Mutating a nanobody against a Streptomyces peptidase inhibitor

The target is a peptidase inhibitor family I36 protein from Streptomyces xanthochromogenes: MTGVAGVSPSEGCTPGYFCIYTGTDYTGTMFRMYHCAEYNLNNWNGVGSWINDNTGGAHALIQDRNYNTLVDTDPTNNWYNGSYNFAPAWHVKAC

The starting nanobody, numbered sequentially and not by an antibody scheme: DVQLVESGGGLVQPGGSLRLSCAASESDFEKYIMAWYRQGPGEQRELVAVIPRNGNTAYADSVKGRFTISRDNAKNMVYLLMSNLRPEDTAVYYCNRLRAGPWGQGTQVTVSS

Predicted complex (target, then binder):
Amino acid sequence: MTGVAGVSPSEGCTPGYFCIYTGTDYTGTMFRMYHCAEYNLNNWNGVGSWINDNTGGAHALIQDRNYNTLVDTDPTNNWYNGSYNFAPAWHVKAC
Amino acid sequence: DVQLVESGGGLVQPGGSLRLSCAASESDFEKYIMAWYRQGPGEQRELVAVIPRNGNTAYADSVKGRFTISRDNAKNMVYLLMSNLRPEDTAVYYCNRLRAGPWGQGTQVTVSS
């Protein structure tokens, strides 16, 4: 079962959020993270997608089990990936 | 709620061009990242092009150099200019705000000699 601890699925990515999807090309179930906090990914073992739709240039970090940064995203330069292997990903810092 | 209406599809010969349009009803259209997807017969829907509100455009490898996404924020419109069309571009084309759904009706593009 795939999810984000303390976050319910949403219908669409909106301004001010970092969003991750269980399917490629922004398909499947979507979770959006607004608050500047660490989020724990539950059972993300496969290829999905992500997009940084934050305002104000905020970064979001996809992190491994030990909180090492796997991807440093930002809403301008590295703002999307339609086919990302989440298998090593355990956490998101949404700021 | 946001309604997206696609138009501009049709029958075209290989090598031809079409310009697709997407009309959005939402007043905050300019804030959203907009995209075009397509779905061919018996295929999964695939991402074609993406245009953020203030960033670079992005394209699927299969359409790079042939398709151009653009937007007119004053008119709440997104466009897809398709050039040098090929039979494999035959699909229903949809615009979307980079979310899982709901999808509009789409617009049919058929490339056939």

Every structure and binding effect described here is a computed prediction, not a measurement.

The starting binder, our reference, has no reliable pose, so its contacts are unknown. What happens in trial 1 if it takes tyrosine 32 to lysine in CDR1, with leucine 98 to phenylalanine and glycine 101 to alanine in CDR3?

Prediction: The mutations are expected to hurt. The pose stays uncertain, leaving no contacts to explain why.

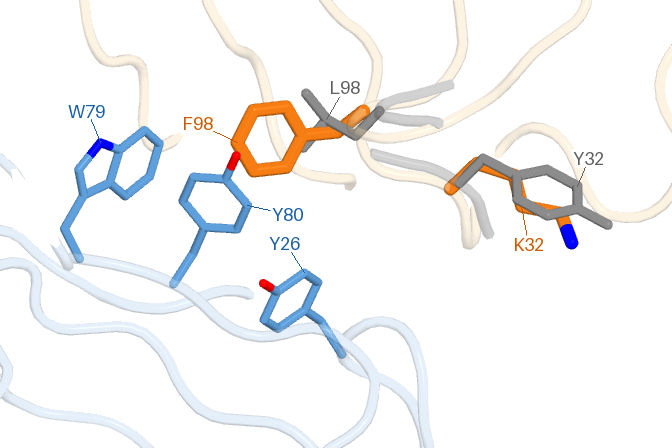
Leucine 98 to phenylalanine and tyrosine 32 to lysine, with old side chains gray, new ones orange, and target Tyr26, Trp79 and Tyr80 blue. The close-ups each come from a single predicted structure, whose polar contacts are dashed; a bond that most other predictions lack is treated as absent in the text.

Trial 2 returns to the same start. How does it fare with asparagine 54 to lysine in CDR2, plus arginine 99 to leucine and glycine 101 to threonine?

Prediction: Predicted binding is weaker. Again no trustworthy pose emerges, and the cause is unclear.

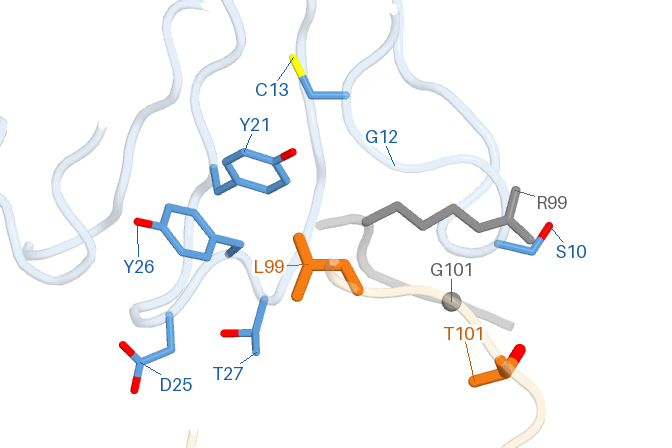
Arginine 99 to leucine and glycine 101 to threonine, with target residues including Ser10, Tyr21 and Tyr26.

What about trial 3, which gives the starting binder glutamate 30 to serine, proline 52 to asparagine and asparagine 56 to arginine?

Prediction: This is expected to be a stronger binder, and it becomes the reference. A pose now emerges. In CDR2, Asn52 hydrogen-bonds to the backbone of target Pro75 and rests against Trp79, while Arg56 lies against target Thr76 and Trp79. Ser30 makes no consistent contact. CDR2 may be anchoring this target loop, though the trial cannot divide the credit.

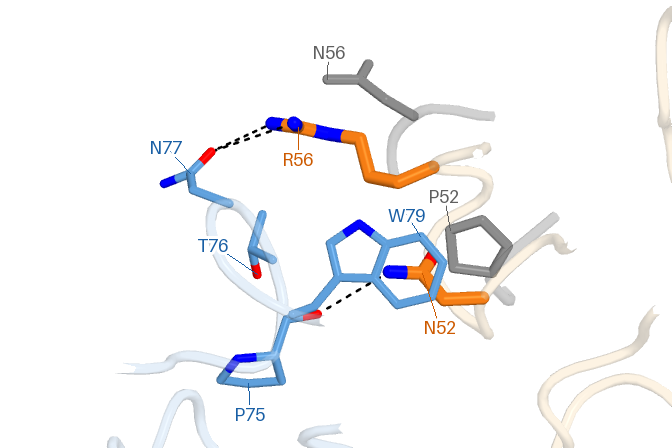
Asparagine 56 to arginine and proline 52 to asparagine, with target Pro75, Thr76, Asn77 and Trp79.

Binder Arg53 touches target Pro15 and forms a salt bridge and a backbone hydrogen bond with target Asp53. Binder Leu98 meets target Tyr26, and its backbone hydrogen-bonds to Tyr21. In trial 4, what do arginine 53 to threonine and leucine 98 to phenylalanine do?

Prediction: They are expected to hurt badly, and the pose becomes unreliable. Threonine is short and uncharged, so a lost salt bridge is a plausible cause, but Phe98 may contribute.

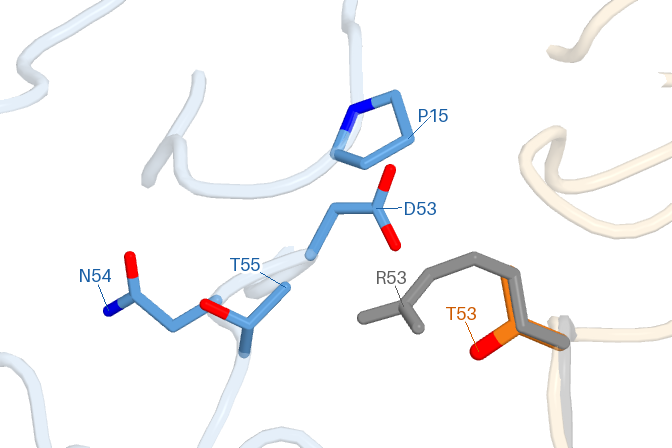
Arginine 53 to threonine, with target Pro15, Asp53, Asn54 and Thr55.

Binder Ile33 sits against target Ile51 and Asp53, Asn52 holds target Pro75 and Trp79, and Ala58 meets target Tyr80. Where does trial 5 land with isoleucine 33 to lysine, asparagine 52 to methionine and alanine 58 to phenylalanine?

Prediction: Predicted binding is much weaker, with no dependable pose. A charge beside a nonpolar residue, a missing hydrogen bond or a crowded ring could each be responsible.

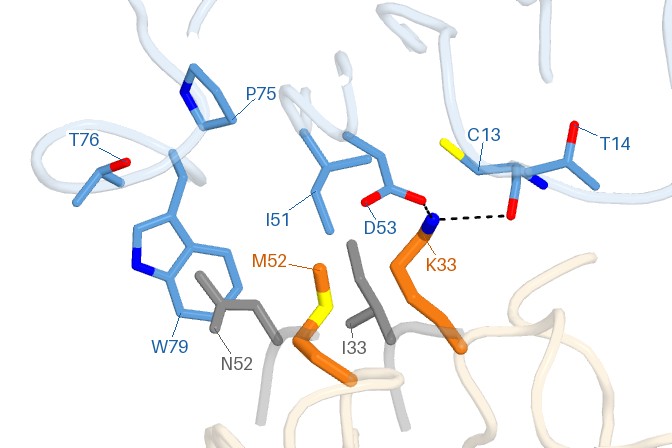
Isoleucine 33 to lysine and asparagine 52 to methionine, with target residues including Ile51, Asp53, Pro75 and Trp79.

Binder Arg53 pairs with target Asp53, Leu98 touches target Tyr21 and Tyr26, and Arg99 forms a salt bridge with target Glu11. What follows in trial 6 from arginine 53 to tryptophan, leucine 98 to methionine and arginine 99 to asparagine?

Prediction: The variant is expected to be a weaker binder. Trp53 covers target Pro15 and Thr55 and hydrogen-bonds to Asp53, Met98 meets target Tyr26 and Ile51, and Asn99 only grazes Tyr26 to Gly28. The new packing perhaps fails to repay the lost salt bridges.

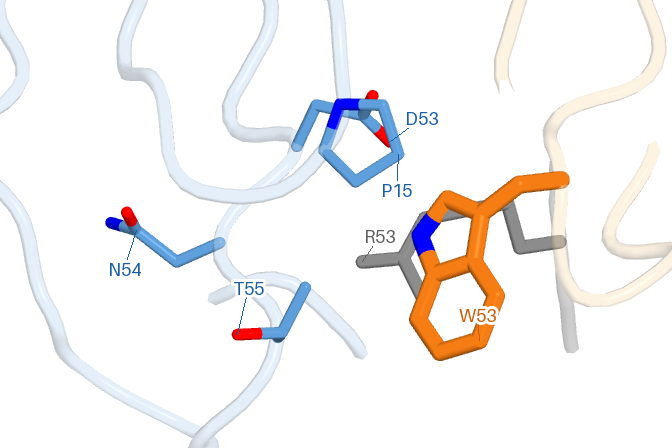
Arginine 53 to tryptophan, with target Pro15, Asp53, Asn54 and Thr55.

Binder Asn52 bonds to the target's Pro75 backbone and leans on Trp79. What does asparagine 52 to tryptophan do by itself in trial 7?

Prediction: It is expected to hurt greatly, and the model no longer places the binder with confidence. The large ring probably cannot fit where the small amide did.

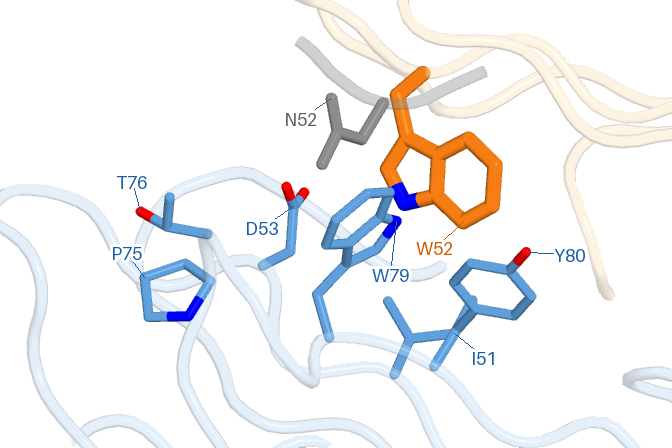
Asparagine 52 to tryptophan, with target residues including Pro75, Thr76 and Trp79.

And what of asparagine 52 to serine, in trial 8, at that same contact with target Pro75 and Trp79?

Prediction: Here too predicted binding is far weaker and the pose is uncertain. Bulk cannot be the whole explanation. Serine can donate a hydrogen bond, but may be too short to reach the backbone.

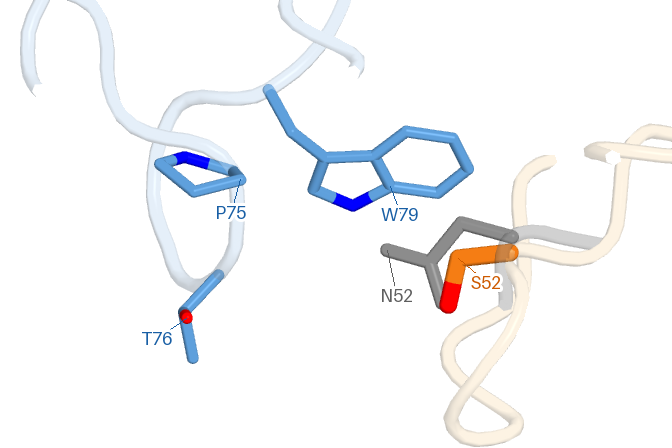
Asparagine 52 to serine, with target Pro75, Thr76 and Trp79.

Binder Val50 touches target Trp79, while Leu98 contacts target Tyr21 and Tyr26. How does trial 9 turn out, with valine 50 to tryptophan and leucine 98 to isoleucine?

Prediction: The pair is expected to help and is carried into the new reference. Trp50 spans target Tyr26, Trp79 and Tyr80. Ile98 keeps Tyr26 but loses the bond to Tyr21. Binder Tyr37 also gives up a hydrogen bond to target Asp25, and Arg99 its salt bridge to Glu11. Broader aromatic packing seems to outweigh those polar losses.

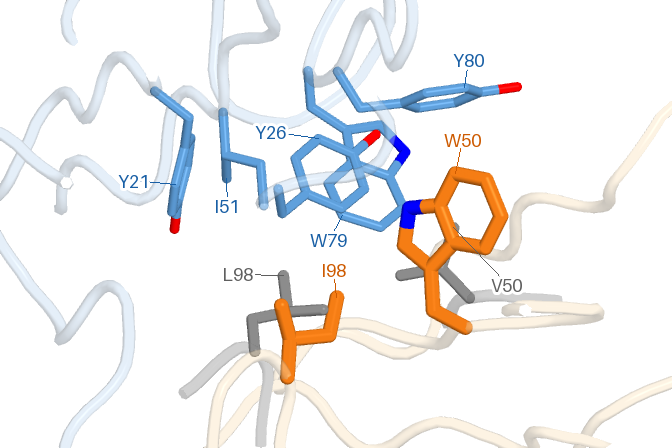
Leucine 98 to isoleucine and valine 50 to tryptophan, with target Tyr21, Tyr26, Ile51, Trp79 and Tyr80.

Binder Thr57 only brushes target Trp79 and Tyr80. What is the effect of threonine 57 to isoleucine in trial 10?

Prediction: This is expected to be a much weaker binder. Ile57 still grazes target Trp79, and Ile98 gains contact with target Ile51. These small shifts do not explain so large a drop.

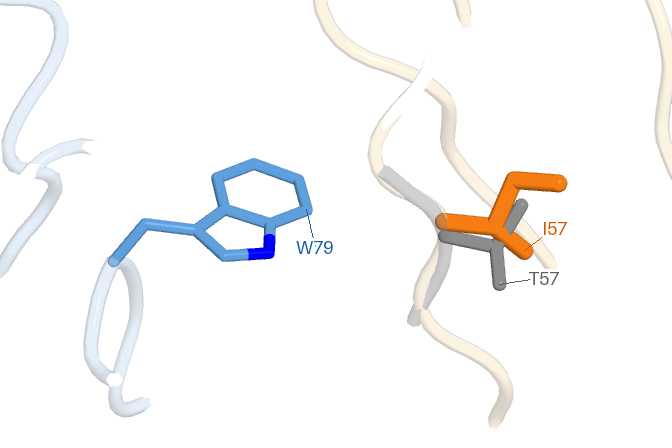
Threonine 57 to isoleucine, with target Trp79.

Binder Trp50 lies against target Tyr26, Trp79 and Tyr80, and Arg56 against target Thr76 and Trp79. What comes of tryptophan 50 to phenylalanine with arginine 56 to tryptophan in trial 11?

Prediction: Predicted binding is weaker. Both new residues keep the same partners, so the contacts give no clear reason. The smaller ring at 50 or the lost charge at 56 might matter.

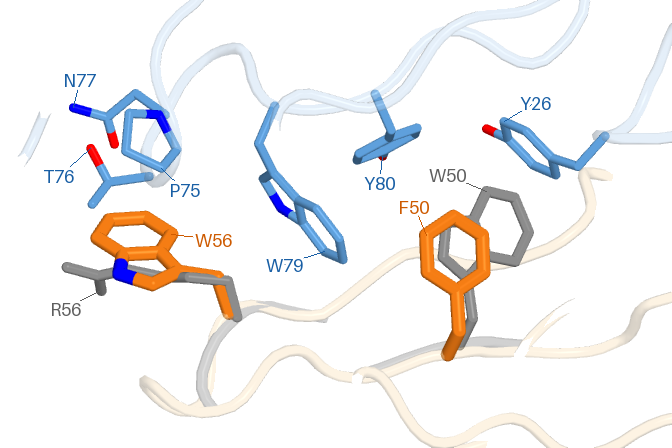
Tryptophan 50 to phenylalanine and arginine 56 to tryptophan, with target residues including Tyr26, Thr76, Trp79 and Tyr80.

Binder Asn52 still engages target Pro75 and Trp79. How does the reference respond in trial 12 to asparagine 52 to isoleucine?

Prediction: The mutation is expected to hurt severely, and no reliable pose remains. Isoleucine is near asparagine in size, but its side chain cannot hydrogen-bond. Together with tryptophan and serine, it suggests that this site needs both the amide and its particular reach.

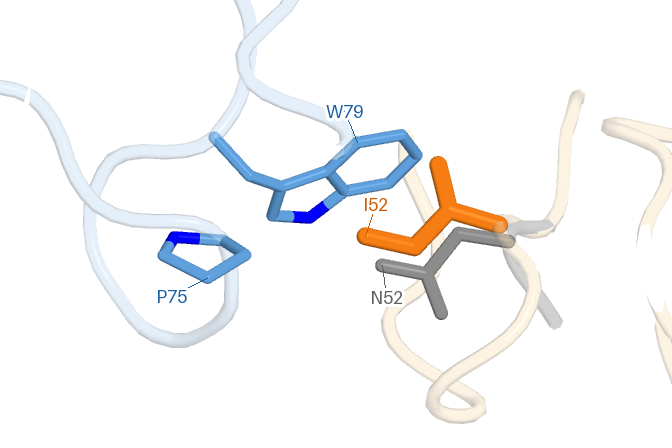
Asparagine 52 to isoleucine, with target Pro75 and Trp79.

Binder Arg53 rests on target Pro15, pairs with Asp53's charge and bonds to the backbones of target Asp53 and Asn54. What does trial 13 show for arginine 53 to serine?

Prediction: Predicted binding is far weaker. Ser53 hardly reaches target Pro15 and Asp53, and binder Asn52 loses its bond to Pro75, although binder Tyr32 and Ile33 gain contacts with target Thr14 and Cys13, respectively. Arginine's length and charge likely steady CDR2, which also fits the threonine and tryptophan variants.

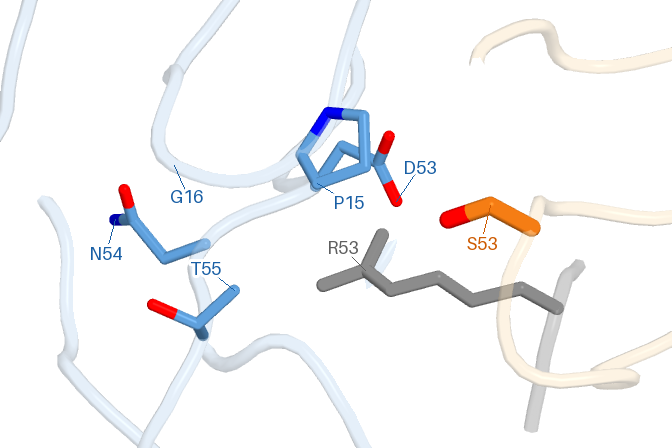
Arginine 53 to serine, with target residues including Pro15, Asp53 and Asn54.

Binder Ile33 meets target Ile51, Asp53 and Trp79. Arg99 now lies against target Tyr21 and bonds to the Gly28 backbone, while Gly101 has no regular partner. What happens in trial 14 with isoleucine 33 to proline, arginine 99 to leucine and glycine 101 to phenylalanine?

Prediction: The variant is expected to be a far weaker binder, and its pose is uncertain. Proline might distort CDR1, or the other mutations might disturb CDR3, but none is isolated.

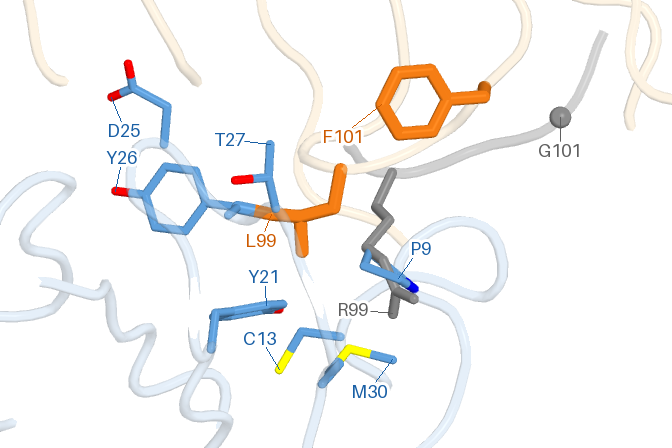
Arginine 99 to leucine and glycine 101 to phenylalanine, with target residues including Pro9, Tyr21 and Tyr26.

Binder Trp50 spans target Tyr26, Trp79 and Tyr80. What if trial 15 reverts tryptophan 50 to valine, keeping Ile98?

Prediction: The reversal is expected to hurt a great deal. Val50 reaches only target Trp79, binder Leu47 loses target Tyr26, and Arg56 loses Thr76. The polar links to target Asp25, Tyr21 and Glu11 return, yet do not compensate. This isolates Trp50 and points to its large ring as the likely source of the gain in trial 9.

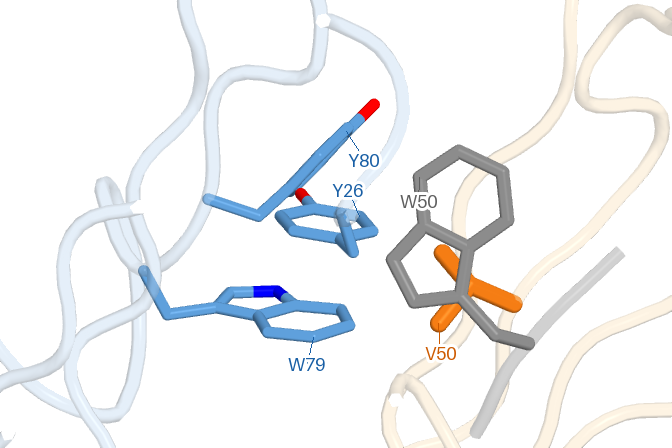
Tryptophan 50 to valine, with target Tyr26, Trp79 and Tyr80.

Binder Tyr32 lightly touches target Thr14, and Tyr59 has no consistent target contact. How do tyrosine 32 to valine and tyrosine 59 to tryptophan fare in trial 16?

Prediction: Predicted binding is much weaker, without a dependable pose. Such sparse contacts do not account for it, though either tyrosine might support the binder's own loops.

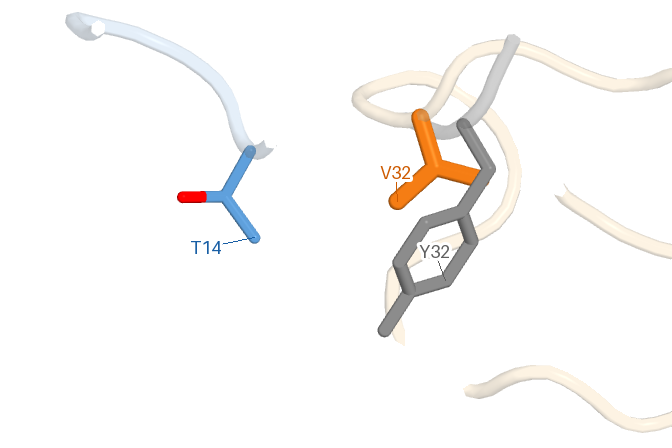
Tyrosine 32 to valine, with target Thr14.

Binder Arg99 contacts target Tyr21 and the Gly28 backbone. What does arginine 99 to lysine do in trial 17?

Prediction: Predicted binding is essentially unchanged, and the reference stays. Lys99 keeps the hydrogen bond to target Gly28 but not the packing against Tyr21, suggesting that this packing adds little.

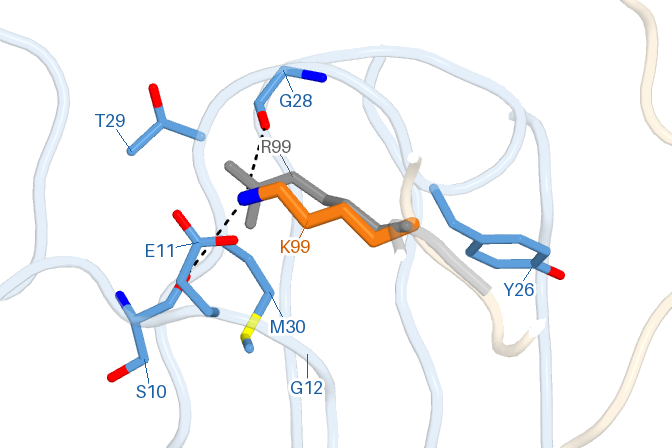
Arginine 99 to lysine, with target residues including Glu11, Tyr26 and Gly28.

With the same Tyr21 and Gly28 contacts at stake, what does arginine 99 to glycine do in trial 18?

Prediction: It is expected to help, and this variant becomes the reference. Gly99 only skims target Pro9, Ser10 and Tyr26, while neighboring Ile98 gains contact with target Ile51. Dropping a long side chain may let CDR3 settle more comfortably. The new contact alone is no explanation, since it also appeared in trial 10.

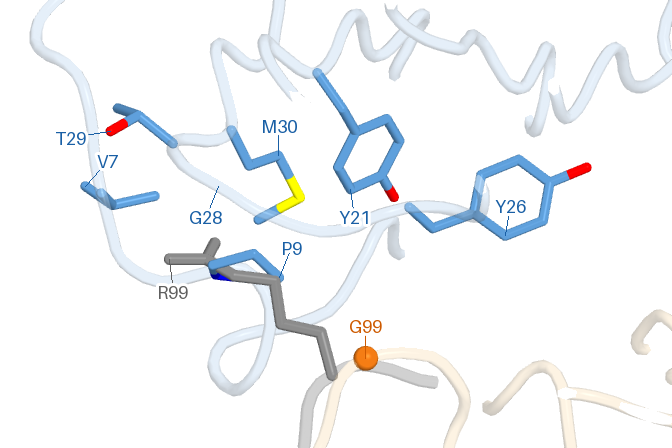
Arginine 99 to glycine, with target residues including Pro9, Tyr21, Tyr26 and Gly28.

The best design overall carries Ser30, Trp50, Asn52, Arg56, Ile98 and Gly99. It is expected to be a far stronger binder than the start, although its modelled interface is only moderately confident: DVQLVESGGGLVQPGGSLRLSCAASESDFSKYIMAWYRQGPGEQRELVAWINRNGRTAYADSVKGRFTISRDNAKNMVYLLMSNLRPEDTAVYYCNRIGAGPWGQGTQVTVSS

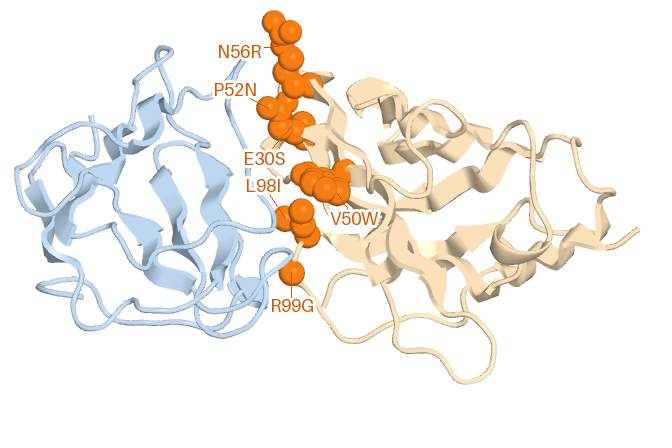
The final complex, with the target pale blue, the binder pale orange and side chains that differ from the start as orange spheres.

So what does this target want? The predictions favor an interface carried by CDR2: a large aromatic at binder position 50 across target Tyr26, Trp79 and Tyr80, asparagine at 52 for the Pro75 backbone, and arginine at 53 for target Asp53 and the nearby backbone. In CDR3 they favor glycine over a long, positive side chain at 99.

Other positions have support mainly from the modelled contacts. Binder Arg56 lies along target Thr76 and Trp79, nonpolar Ile33 and Ile98 meet target Ile51, and small Ala58 fits against Tyr80. Around the edge, binder Leu47 touches target Asp25 and Tyr26, Lys31 touches Pro15, Tyr32 touches Thr14, and Arg97 bonds to the Ser10 backbone.

The predictions argue against replacing Asn52, shortening Arg53, shrinking Trp50 to valine or putting isoleucine at 57. They also warn against assuming that a residue with little target contact is free to change, or that a salt bridge such as the one to target Glu11 is worth keeping at the expense of aromatic packing.